# Mutating a minibinder against the putative acetyltransferase YhhY

Target, putative acetyltransferase YhhY from Candidatus Lokiarchaeota: MSKKIILKNGKEIYLRLIEKDDLEGIWSNFNEVVEEKIYLPVYTPVLNQWEKNSWYKDLIQINNFCIVAVDIKLSSPKKIVGQLTIEHTQWEAAKHVGILGIIVQKKYRNLGLGYFLIELGKEIAKERGKKKLILSTFDTNKQGIKLYKKCGFKIVGTYEKQYFINGNYVNEILMENRL

Starting minibinder: MEELVRELIRKLVEMARRGSLPSELKAEIERFLIEYGASEEVADELFFAYFAILYRYYGDRGYHWVYGSR

Predicted complex (target, then binder):
Amino acid sequence: MSKKIILKNGKEIYLRLIEKDDLEGIWSNFNEVVEEKIYLPVYTPVLNQWEKNSWYKDLIQINNFCIVAVDIKLSSPKKIVGQLTIEHTQWEAAKHVGILGIIVQKKYRNLGLGYFLIELGKEIAKERGKKKLILSTFDTNKQGIKLYKKCGFKIVGTYEKQYFINGNYVNEILMENRL
Amino acid sequence: MEELVRELIRKLVEMARRGSLPSELKAEIERFLIEYGASEEVADELFFAYFAILYRYYGDRGYHWVYGSR
């Protein structure tokens, strides 16, 4: 199933669960974020096809899911303009908790796409038995924090100077949303 | 091949217990796959183990940070 949305700039975007053919698009988006060096504490891109294929197979086997945002006027891999993941925790006792991840292509940021991705992710997470979503982000990600708050996330804590990125200490902001 | 894969997985677990970076574990897997020309099935076995190690020894932030969120 797909859901059509209209961005602030009038672009028509389709939201749906990931398919195998989307792998190049989502990992291209991830690798661009890695290269920006301001949103993730990890600097290692995902380049090899083995890792991508295994990640997709693992996603299907476990109670994780990925929503992709598709601009149908573009071709693969560029048509995947954003993605959202909900991932399980490491503990059986916390199986009702999902961990939210989101990437929106730079050109599509601040157009409402993140909001629609998160709201659909919350719907599907509820259907899949999640009672709470959590995330963390850098304190310097002001737009992300604003978006998460708009989507009902609340700050529950801060790890001060948790990461050293590009010669600067950054704080880690912990957020949750009770579904 | 199975014994070599088992030995690599044991090495990855030990590396994780000693605090090796996720990228260092991944590099070991990639080196192995290239060196031995491994099948899709062996690659899946190694990466499934890697994902499980990230969850078990690096906590939720390990896997979550390695594969990203915004």

All structures and all effects of sequence changes were computed, not measured.

## Binder helix 3 and the loop after it

D60Y was predicted to leave the binder holding the target less tightly than the starting design, the first reference. In its loop, binder D60 had touched target T89 and I99 and hydrogen-bonded to the backbone of Q90. Tyrosine made no lasting contact and the binder shifted, suggesting that a large ring suited this spot poorly.

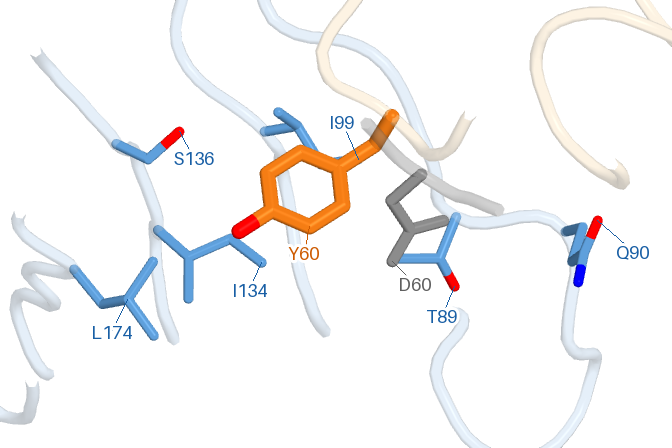
D60Y near target T89, Q90 and I99, with the old side chain gray, the new one orange and target residues blue. Here and below, any dashes link polar atoms that lie close in one sampled model; only those that persist from model to model count as bonds in the text.

The mutant E40D/Y50D fell far below the reference in predicted binding. Binder E40 had formed a salt bridge with target K57, while binder Y50 only grazed target E51. The mutant could not be placed reliably. A shorter reach to K57 or a new acid near E51 might have been responsible.

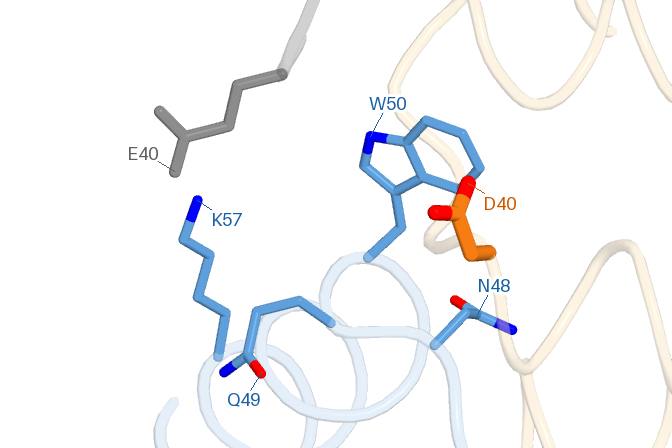
E40D near target W50 and K57, with the mutant laid onto the earlier design's pose.

## The binder's C-terminal tail and position 51

Once S69F was in the sequence, predicted affinity rose. Serine in the binder's tail had hardly touched the target. Phenylalanine nestled against helical target residues I26, W27 and F30 and strand residues Q83, L84, T85, G101, I102 and I103, while its backbone hydrogen-bonded to that of I102. The ring apparently filled a largely hydrophobic pocket that serine had left empty. This mutant became the reference.

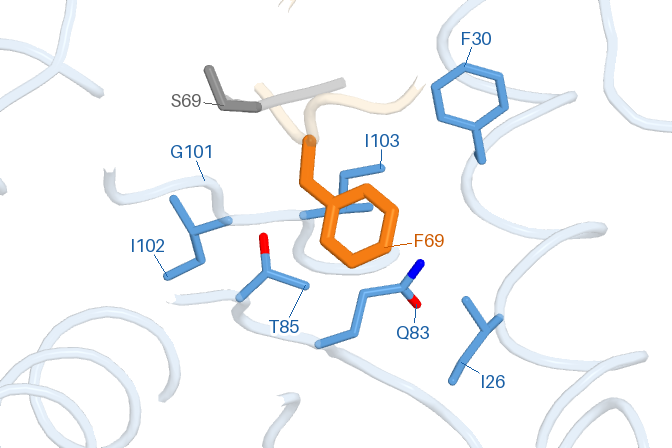
S69F among target I26, F30, Q83, T85 and I103.

For F51W/F69S, the prediction was greatly reduced binding. Back at position 69, serine had the backbone bond to target I102 and a contact with I103, but gave up the rest of the pocket. In binder helix 3, tryptophan met the same target residues as F51 had: S54, W55 and D58. Undoing S69F probably explained at least part of the loss, leaving tryptophan's share unknown.

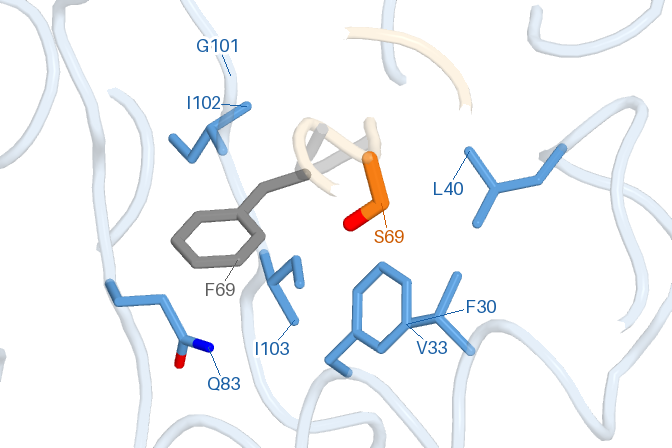
F69S near target F30, Q83, I102 and I103.

E30L/R70V was expected to leave the binder far more loosely attached. In helix 2, leucine traded E30's hydrogen bond to target N48 for packing against N48 and W50, and removed an acid near target E51. The terminal R70 had lain against target Y39 and L40 and bonded to the backbones of I102 and S136. Valine lost those bonds and the binder shifted, so a loosened tail may have outweighed any relief of charge repulsion.

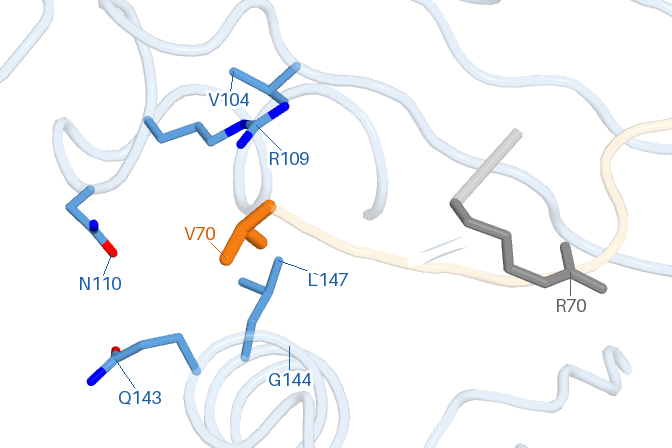
R70V near target R109, N110 and Q143, with the old binder laid onto the new pose.

Against the reference, F51Y/R61K was predicted to do much worse. Binder F51 had rested on target S54, W55 and D58, and binder R61 had paired with target E172. Although both mutations were conservative, no dependable pose emerged, so neither the added hydroxyl nor the lost guanidinium group could be singled out.

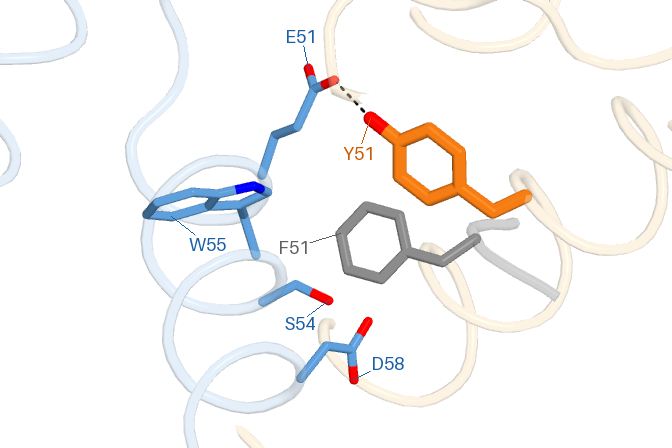
F51Y beside target E51, S54, W55 and D58.

With A38G/F69I in place, computed affinity was lower. Glycine, like the loop alanine it replaced, only brushed target W50. Isoleucine retained the backbone bond to target I102 and packing on I103, but none of the other pocket contacts. The binder moved, and its R61 parted from target E172. Hydrophobicity alone seemed insufficient at position 69, perhaps because a branched side chain could not reach as far as a ring.

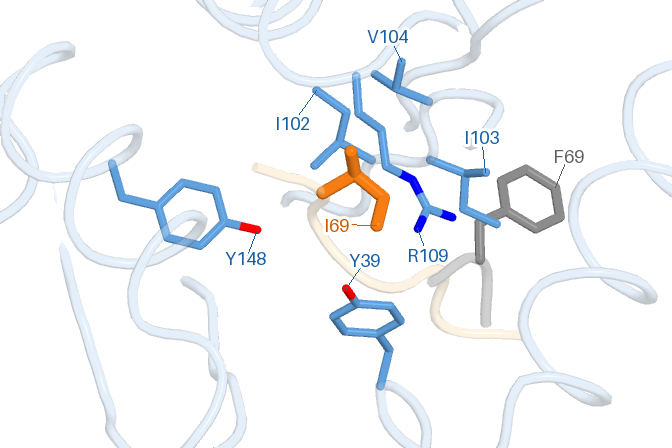
F69I near target I102, I103 and V104, with the old binder laid onto the new pose.

## Binder helices 3 and 4

F48L/D60N drew a prediction of sharply reduced binding. Binder F48 had spanned S54, K57 and D58 on a target helix, whereas leucine reached only D58. Binder D60 had hydrogen-bonded to target W91 and the Q90 backbone, but asparagine scarcely touched that loop. Both sites lost contacts, and either could have driven the decline.

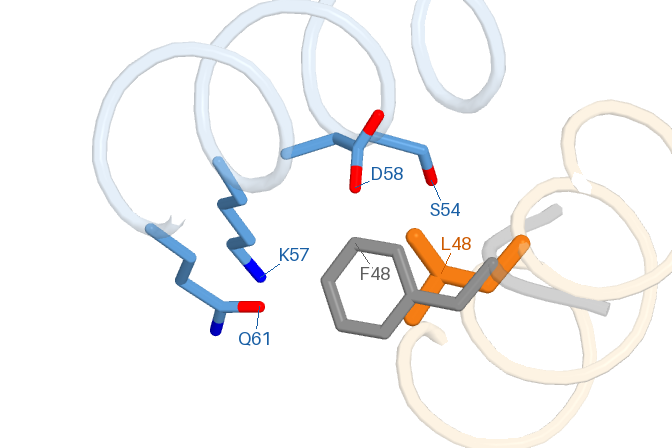
F48L beside target S54, K57 and D58.

Y55R/Y63F left the binder with a tighter predicted hold. In helix 3, Y55 had leaned on target H88 and Q90. Arginine kept the Q90 contact and added a salt bridge to target D58. In helix 4, phenylalanine gave up Y63's hydrogen bond to target W55 and most of its contact with E87, while binder F69 gained contact with that same tryptophan. The new charge pair was a plausible cause, though neither mutation was tested alone. Both were carried into the new reference.

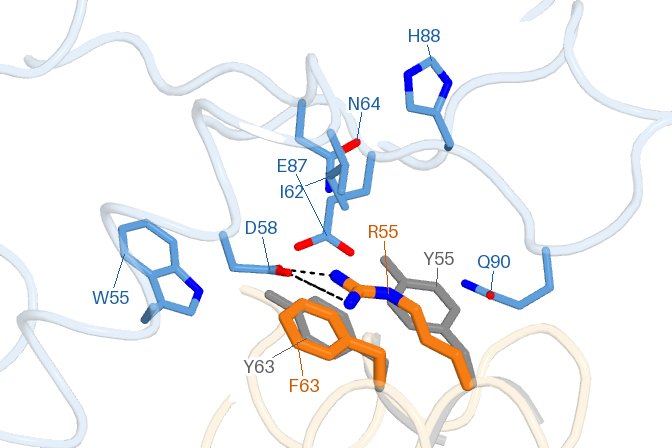
Y55R/Y63F near target W55, D58, E87 and Q90.

The mutant E40Q/F69E trailed the reference by a wide margin in predicted binding. Glutamine exchanged the salt bridge to target K57 for hydrogen bonds to target N53, S54 and the W50 backbone. Glutamate at position 69 lay outside the pocket, against target G112 and L147, and the binder shifted. Burying a charge among nonpolar side chains is costly, which may explain the tail's departure.

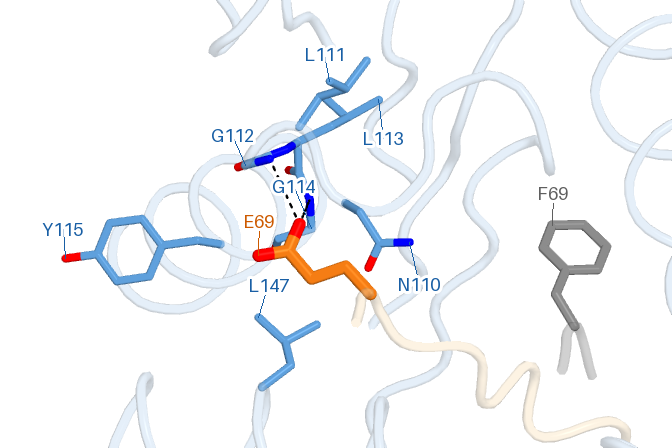
F69E near target G112 and L147, with the old binder laid onto the new pose.

After F48K/H64A was introduced, predicted affinity dropped steeply. Lysine hydrogen-bonded to target Q61 instead of covering S54, K57 and D58, and binder D44 lost its salt bridge to target K57. In helix 4, alanine was too short to keep H64's hydrogen bond to target E87 or its packing on I99. Either mutation might have stripped away useful contact.

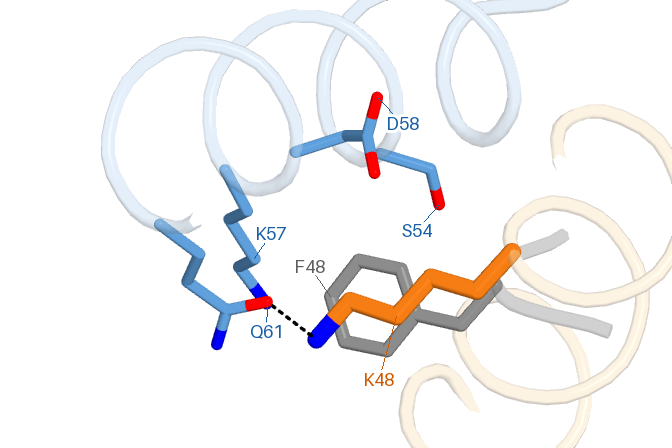
F48K near target K57, D58 and Q61.

## The tail and the binder's aromatic side chains

For R55Q/R70W, the computed verdict was much weaker binding. Neutral glutamine bonded to the backbone of target H88 but could not replace the salt bridge to D58. At the terminus, tryptophan abandoned target L40 and the I102 backbone for G112, K146 and L147, and the binder shifted. As in E30L/R70V, replacing R70 coincided with a displaced tail, though again alongside another mutation.

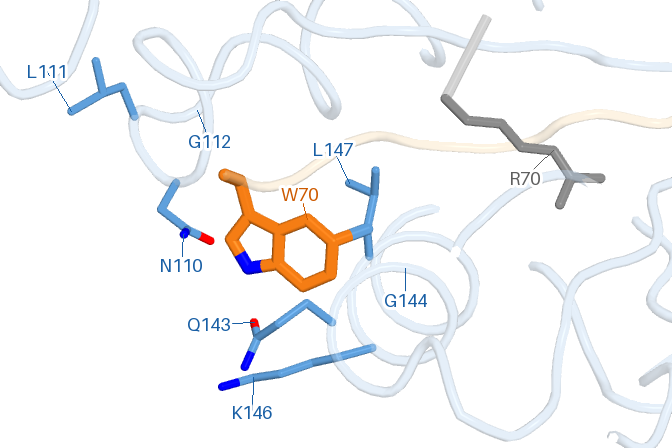
R70W near target G112, K146 and L147, with the old binder laid onto the new pose.

F51M was predicted to loosen the binder's grip greatly. With methionine in place of the ring that had rested on target S54, W55 and D58, no reliable pose was found. This lone mutation showed that position 51 mattered. The tryptophan and tyrosine mutants had also fared badly, albeit with second mutations, so phenylalanine's particular size and shape may have been what fitted.

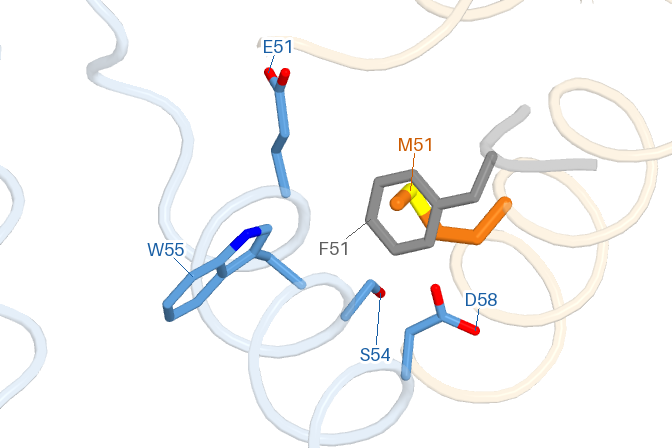
F51M beside target S54, W55 and D58.

F48Y underperformed the reference in predicted binding. Tyrosine covered target S54, K57 and D58 just as phenylalanine had, and binder D44 merely lost its packing against K57. The contacts did little to explain the cost of one hydroxyl.

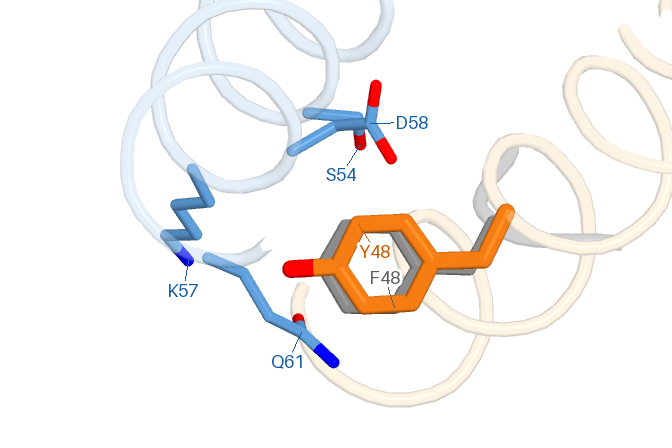
F48Y beside target S54, K57, D58 and Q61.

Once Y67F/R70V was present, expected affinity was far lower. In helix 4, Y67 had hydrogen-bonded to target E51 and packed against W27, V46 and W55, whereas phenylalanine met only I103. Valine again lost R70's backbone bond to target I102. The binder shifted, and its F69 slipped away from target I26 and W27. Positions 67 and 70 may have helped seat F69, but their effects could not be separated.

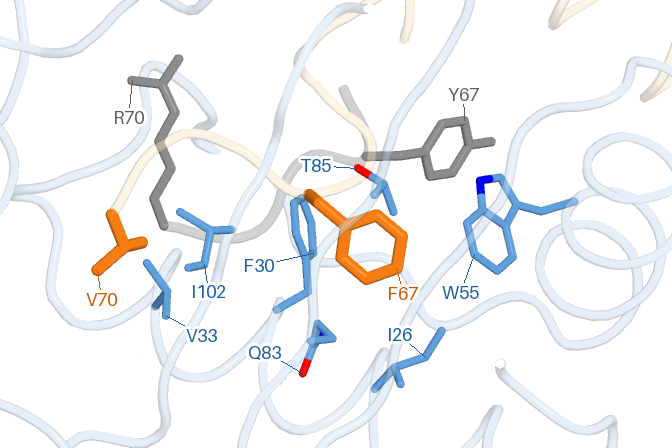
Y67F/R70V near target F30, W55 and I102, with the old binder laid onto the new pose.

The prediction for F47Y/Y50F was enhanced binding. In helix 3, Y47 preserved the ring's packing on target W50, E51 and S54 and added a hydrogen bond to target N48, which binder E30 relinquished. Binder A38 also settled against target W50. Binder position 50 made no lasting contact with either side chain. The new hydroxyl offered the more visible explanation, but an indirect effect of Y50F remained possible. Both mutations were kept.

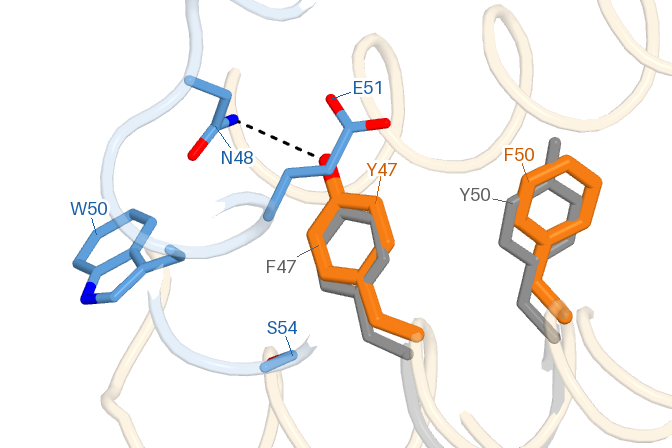
F47Y/Y50F near target N48, W50, E51 and S54.

## What YhhY asks of a binder

The best design overall carried F47Y/Y50F/Y55R/Y63F/S69F. It had a confidently modelled interface and far better predicted binding than the start.

Final minibinder: MEELVRELIRKLVEMARRGSLPSELKAEIERFLIEYGASEEVADELYFAFFAILRRYYGDRGFHWVYGFR

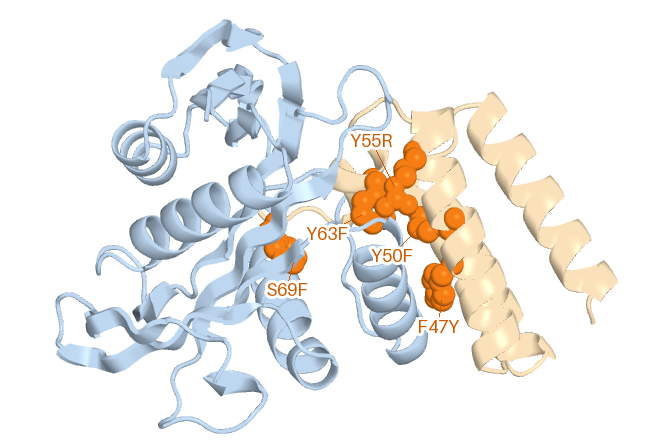
The whole final complex, with the target pale blue, the binder pale orange and side chains that differ from the start as orange spheres.

The predictions favored phenylalanine at binder position 69, filling the target pocket lined by I26, W27, F30 and I103. Serine, isoleucine and glutamate all failed to fill it. The best design flanked this ring with Y67, bonded to target E51, and R70, bonded to the target's I102 and S136 backbones.

Along the target helix from W50 to D58, the predictions favored a row of binder rings: phenylalanine at 48 and 51 and, on the evidence of one double mutant, tyrosine at 47. Even similar substitutes, tyrosine at 48 or methionine at 51, lowered predicted binding.

Around these rings, the favored design matched the target's charges, with binder E40 and D44 facing K57, R55 facing D58 and R61 facing E172, while H64 hydrogen-bonded to target E87. Support for these pairings was less direct, since none was mutated alone. The predictions argued against a bulky ring at binder position 60, a charge in the pocket for position 69, and mutations that pulled the tail away from target I102.